Fitting a minibinder to a DUF4192 family protein

This site asks a binder to satisfy greasy and charged groups at close quarters. On the target, a DUF4192 family protein from Micrococcaceae, phenylalanine, leucine and methionine side chains share a mostly helical surface with arginines and an aspartate. Covering the nonpolar parts risks shutting polar groups away from water without a partner.

Target sequence: MNRQTNATKSAAVKHHMNTIRTLPADEAVGHARKLWAGMLDAKTYPTDDQIITLIANFQFAGIRDQLIADIPGIKKPAHQVLFAQTHGKPQWSRVERAQQLLLHAYTRTNNQHAAPLLTALGYINWWEGRGSKAHQFLQLALEADPEYRLARLSDRMIGCGMIAGWNTDKNTAYRPGGLEGP

Starting binder, 67 residues: MKLTDEEYDSFFEFLKKNFGFSDEEAAEVLEEMIEQLEEEDDEDDPFDGATILEILLKLILEFMAKR

Predicted complex (target, then binder):
């Protein structure tokens, strides 16, 4: 029934990727960011087309990095956000929404497109102070694509004991009362 | 891909504050990062290169390993 299906969606993802390759890079990034912001701000279930387009956007490393940096809703340089080194508090409800959307996208993705989504989930869990869970997602990314550069680098960062800066300050850290399961 | 003066200063202070790099180490990381970004700009496919995040993280890990 719902197997309609990862094979069909994989072909749709590839079609969107081919379209993205025809665009100027700044235009492609702008379209991806607008879609993602809309999905993160929405209270409704994403459409299949939104999920397919999101998966396709995440396949491009330059787009991927910006989409990950957009998750916390902090208007600071991307490197500060990605390393969780901003003084501003993340919008943790938005981060939780992003995790739900990325998990949903992952369940609709075959292995050839999975590594970027799993890497983003690794970053979310690292930001939330769940280093072991972040490692698990990054290992899943490397199982899907053993040469996935960001997952390899990020897993090394975590293995070296780097802690997301937001978790060193109780005013910015993810709070247990704000967690929505598991 | 180029860094503005503001971006350079932001990366420089970020490296010193968060990874304990000296002025010389931070400058060396950033000059290597700029060189690698210029090499990526010469590639045929703008989407097929290492990103700023990937290059920065790789260099941070390499410099930390030298200590």
């Amino acid at each position: 029934m719902n197997r309609q299906t990862n094979a069909t969606k994989s072909a749709a993802v590839k079609h969107h990727m081919n379209t993205i390759r025809t665009l100027p890079a700044d235009e492609a990034v702008g379209h991806a960011r607008k879609l993602w912001a809309g999905m993160l701000d929405a209270k409704t279930y994403p459409t299949d087309d939104q999920i397919i387009t999101l998966i396709a956007n995440f396949q491009f490393a330059g787009i991927r990095d910006q989409l990950i940096a957009d998750i916390p809703g902090i208007k600071k340089p991307a490197h500060q956000v990605l390393f969780a080194q901003t003084h501003g508090k993340p919008q943790w409800s938005r981060v939780e929404r992003a995790q739900q959307l990325l998990l949903h996208a992952y369940t609709r993705t075959n292995n050839q497109h999975a590594a970027p989504l799993l890497t983003a989930l690794g970053y979310i869990n690292w930001w939330e102070g769940r280093g072991s869970k972040a490692h698990q997602f990054l290992q899943l990314a490397l199982e899907a694509d053993p040469e996935y550069r960001l997952a390899r680098l990020s897993d090394r960062m975590i293995g070296c004991g780097m802690i997301a800066g937001w978790n060193t300050d109780k005013n910015t850290a993810y709070r247990p009362g704000g967690l929505e399961g598991p | 891909m180029k860094l503005t003066d503001e971006e350079y200063d932001s990366f420089f202070e970020f490296l010193k504050k968060n990874f304990g790099f000296s002025d010389e180490e931070a400058a060396e990381v950033l000059e290597e990062m700029i060189e690698q970004l210029e090499e990526e700009d010469d590639e045929d496919d703008p989407f097929d290169g290492a990103t700023i995040l990937e290059i920065l993280l790789k260099l941070i890990l390499e410099f930390m390993a030298k200590r």

All structures and effects on binding described here were predicted by computer, and none was measured.

In the starting model, the binder's first and third helices and a loop formed the interface. Binder F14, F19, L53 and L57 gathered around target F83, while binder E54 made salt bridges to target R64 and R149. Each round altered the current lead, the best design up to that point, and was compared with it.

1. D48I left predicted affinity essentially unchanged. Binder D48, in the loop, had no lasting contact with the target, whereas I48 made a backbone hydrogen bond to target R149. That bond needs no particular side chain and brought no evident advantage, so the starting design remained the lead.

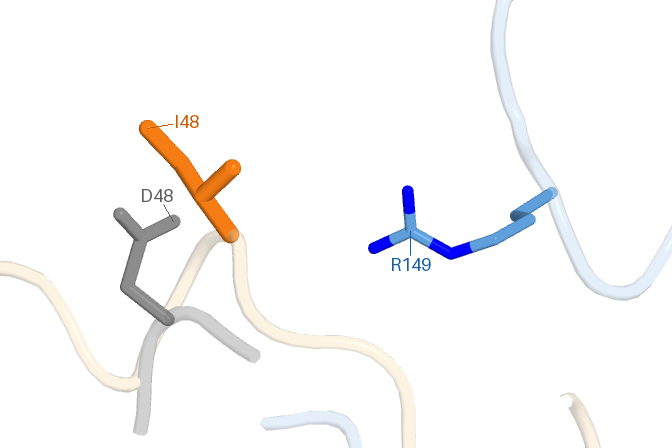
D48I beside target R149, with the old side chain in gray, the new one in orange and target residues in blue. In every panel, a dashed line is a polar contact in that particular model; the text follows the consensus of the predictions, so the two can differ.

2. F14K+E54V was predicted to bind far worse. Binder F14 had rested against target H79, F83 and Q85, and binder E54 had combined its salt bridges with packing against target R149, L150 and L153. Neither replacement kept a steady contact, and the binder settled in a different pose. Losing an aromatic surface and a charge pair together probably explains this, though their shares cannot be separated. The pair was discarded.

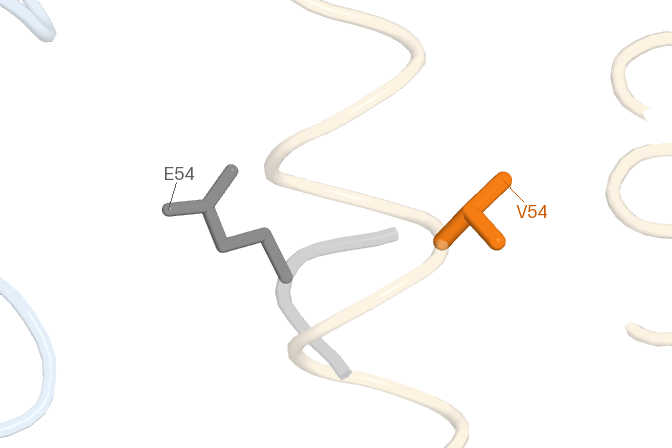
E54V, with the old binder laid onto the new pose and no target residue near enough to draw.

3. With F14S+E54W, predicted affinity fell sharply. The binder could no longer be placed reliably, so its new contacts are unknown. Serine offers little of phenylalanine's surface, and tryptophan cannot form salt bridges with arginines, but either or both could have been responsible. The lead stayed as it was.

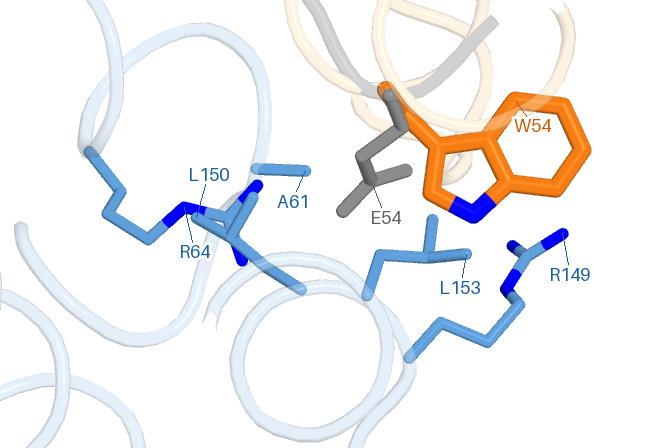
E54W with target A61, R64, R149, L150 and L153.

4. L53H was expected to enhance affinity. On the binder's third helix, L53 had touched target D65, L82, F83 and L150. Histidine kept the contacts with L82 and F83 and added a hydrogen bond to target Y123, while binder L56 came to rest against F83. A ring that can both pack and hydrogen bond seems to suit this partly polar spot better than pure hydrocarbon. This design became the current lead.

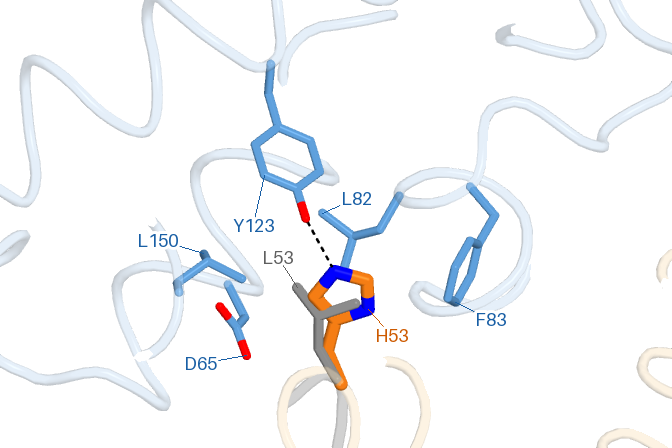
L53H among target D65, L82, F83, Y123 and L150.

5. L57R made the modelled interface deteriorate. Binder L57, one turn further along, lay against target F83, L153 and M157. Arginine retained these, reached target S154 and hydrogen bonded to Y123. Elsewhere, binder F19 gained contact with target M157 and binder H53 with target D65, while binder E54 lost its packing against target L153. The added contacts may not have repaid the cost of putting a long, charged side chain in a largely nonpolar pocket. Leucine stayed.

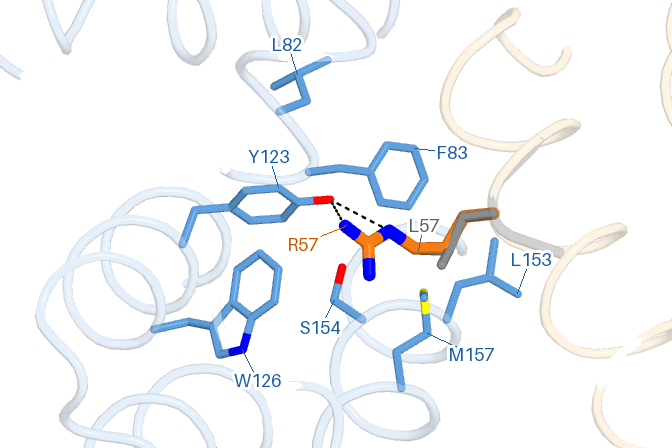
L57R with target F83, Y123, L153, S154 and M157.

6. I60L made no real difference to predicted binding. Both isomers touched target F83 from the binder's third helix, and binder M64 picked up a contact with target M162. Either hydrocarbon shape apparently served, and the lead kept isoleucine.

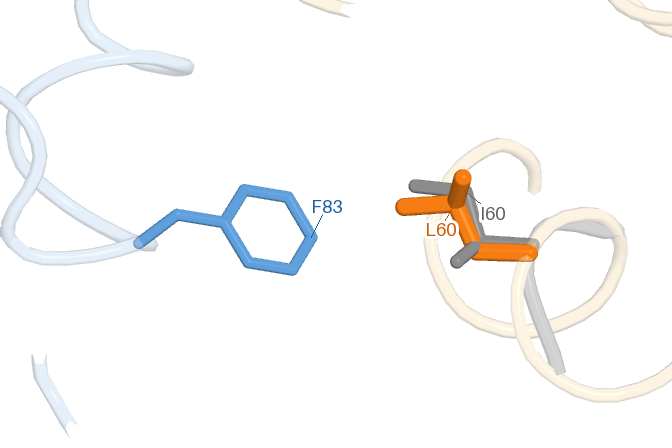
I60L next to target F83.

7. G49E was predicted to bind about as well as the lead. Binder G49, in the loop, hydrogen bonded to target R149 through its backbone, and glutamate did the same. Its carboxylate formed no salt bridge despite the nearby arginine, and the substitution was not adopted.

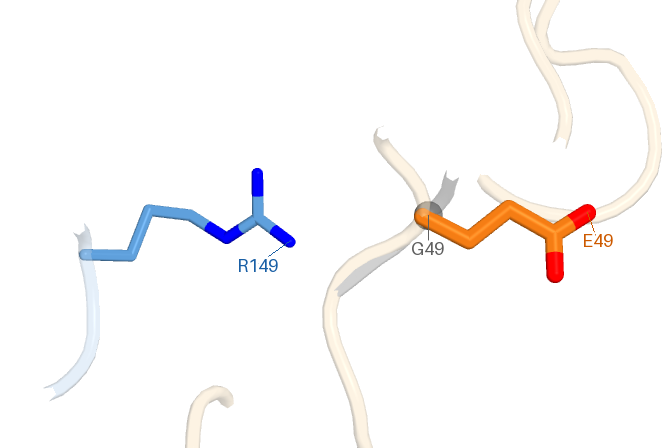
G49E beside target R149.

8. L61W was expected to hurt binding. Binder L61, on the third helix, had fitted against target L153, R156 and M157. Tryptophan kept R156 and reached C160 but lost L153 and M157. The bulky ring presumably could not sit where leucine did, and so gave up the nonpolar patch. It was rejected.

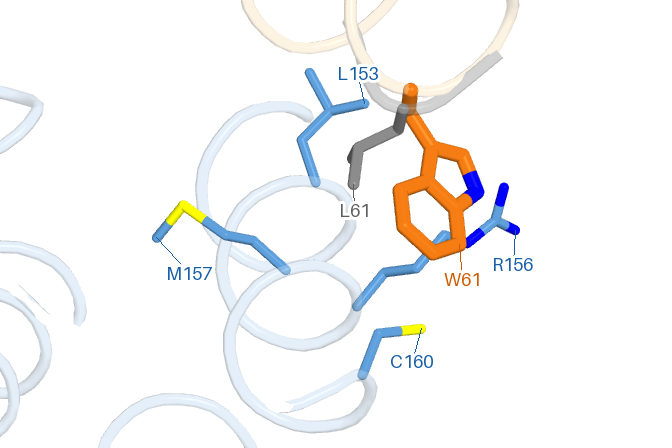
L61W with target L153, R156, M157 and C160.

9. K17S had little effect on predicted affinity. Binder K17, on the first helix, had hydrogen bonded to target H87, and the shorter serine made no lasting contact. The bond was probably worth little, as is common where water competes for both partners. The lead was unchanged.

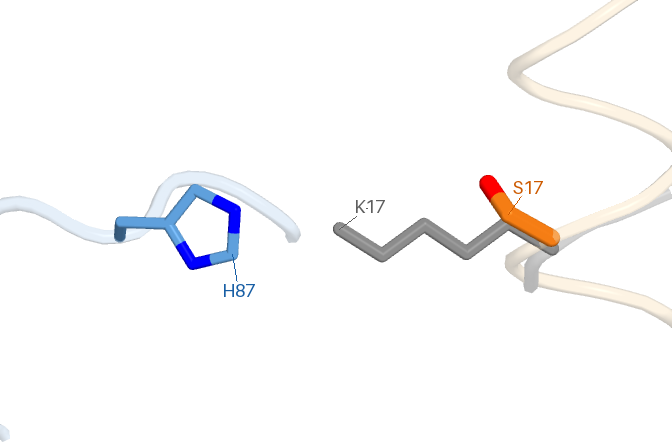
K17S near target H87.

10. F47V left the modelled interface about as good as before. In the binder's loop, F47 had touched target A25 and F60. Valine kept only F60, while binder D48 gained a backbone hydrogen bond to target R149. A large ring seemed dispensable here, but there was no gain to carry forward.

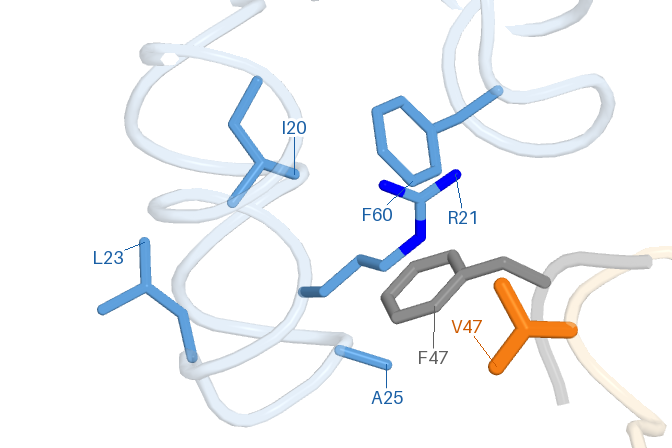
F47V with target R21, A25 and F60.

11. F19Y was expected neither to help nor to hurt. Binder F19, on the first helix, contacted target F83 and M162. Tyrosine touched only M162, and its hydroxyl made no hydrogen bond to the target. Why losing F83 cost so little is unclear from the contacts. Phenylalanine was retained.

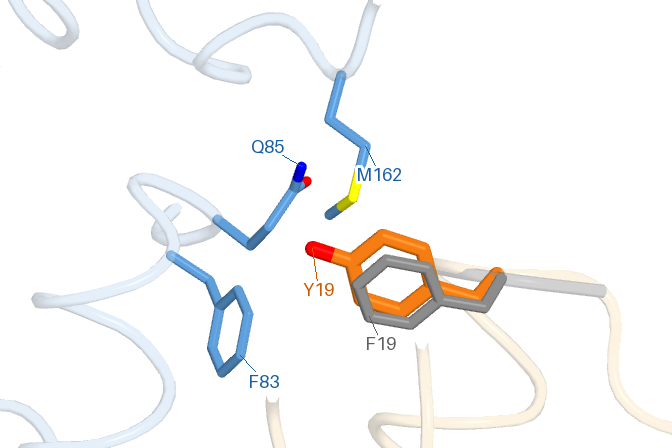
F19Y with target F83, Q85 and M162.

12. With L57N, predicted affinity held roughly steady. Asparagine kept leucine's contacts with target F83 and L153, and binder I60 took over the contact with target M157. This position therefore tolerated some polarity, which suggests that arginine's length or charge was the trouble in round 5. The lead kept L57.

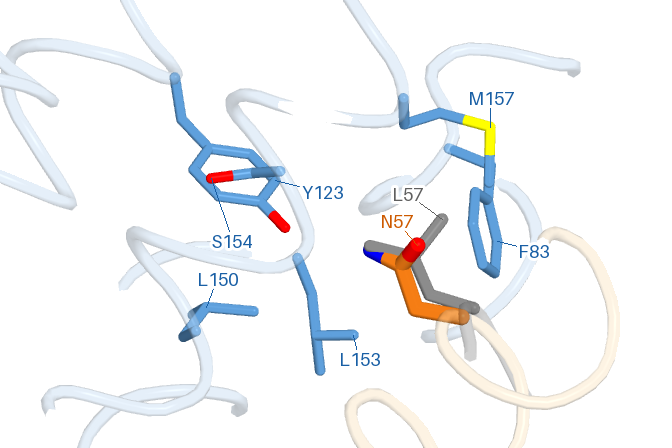
L57N with target F83, Y123, L153 and M157.

13. D48Q+H53E was expected to reduce affinity greatly. Binder residue 48 only grazed target R149, before and after. At binder position 53, glutamate touched target D65, H79 and L82 but lost the F83 contact and the Y123 hydrogen bond, and binder S10 lost its hydrogen bond to target H79. Glutamate also set its negative charge close to that of D65. That repulsion and the lost contacts make H53E the likelier cause, although it was not tested alone. Both substitutions were dropped.

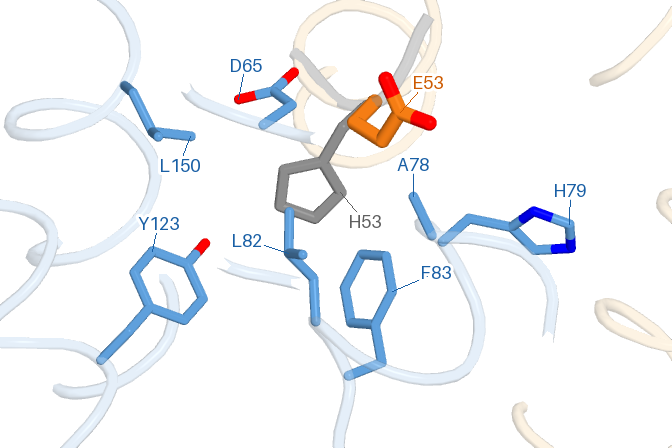
H53E among target D65, H79, L82, F83 and Y123.

14. With G49A+L56Y, the modelled interface improved. Alanine preserved the binder loop's backbone hydrogen bond to target R149. On the binder's third helix, L56 had touched only target F83, whereas tyrosine spanned H79 as well. The broader ring may have covered this surface better, and alanine may have stiffened the loop, but neither was tried separately. The pair was carried into the new lead.

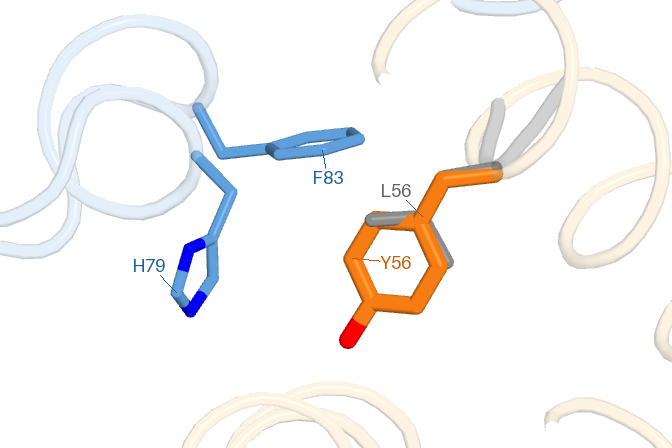
L56Y against target H79 and F83.

15. E54D was predicted to bind much like the current lead. Aspartate kept the salt bridges to target R64 and R149 but lost the packing against L150 and L153, and its charge sat near target D65. Binder A50 gained a contact with R149. The result suggests that charge pairing mattered more here than side-chain length. Glutamate stayed.

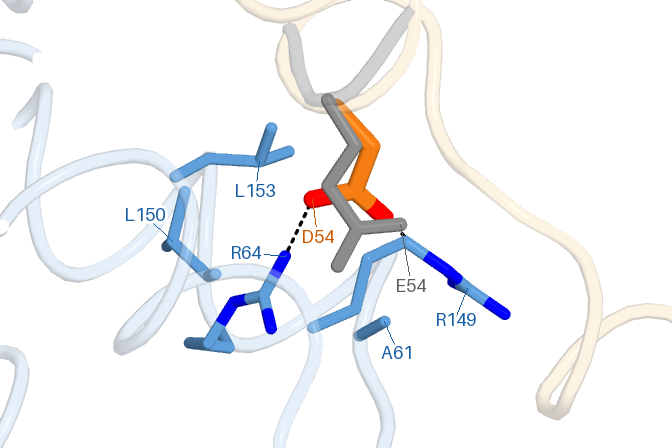
E54D with target R64, R149, L150 and L153.

The best design overall came from round 14 and carried G49A+L53H+L56Y. It was predicted to bind better than the starting design, with a confidently modelled interface.

Final sequence: MKLTDEEYDSFFEFLKKNFGFSDEEAAEVLEEMIEQLEEEDDEDDPFDAATIHEIYLKLILEFMAKR

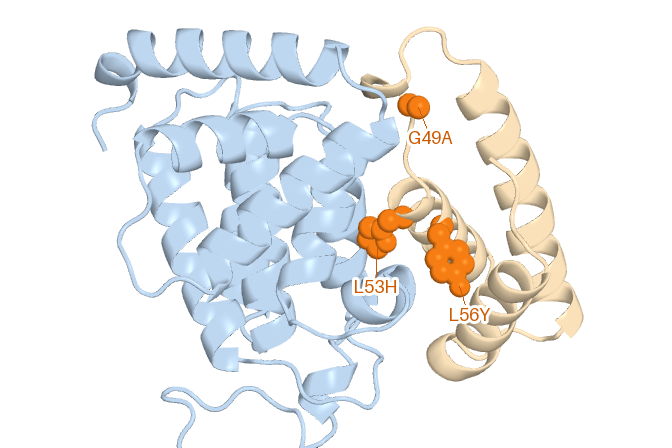
The final complex, with the target in pale blue, the binder in pale orange and the side chains that differ from the start as orange spheres.

For this target, the predictions favor a mostly nonpolar, aromatic-rich cover over target H79, F83, L153 and M157, supplied by binder F14, Y56, L57, I60 and L61. Within that interface they favor histidine at binder position 53, hydrogen bonded to target Y123, and an acid of either length at binder position 54, paired with target R64 and R149. The support for F14, for Y56 alongside A49, and for needing that acid comes from paired substitutions. Binder positions 17, 19, 47, 48, 49 and 60 tolerated the single substitutions tried. The predictions argue against arginine at binder position 57, tryptophan at 61, removing the ring at 14 together with the acid at 54, and probably a negative charge at 53, next to target D65.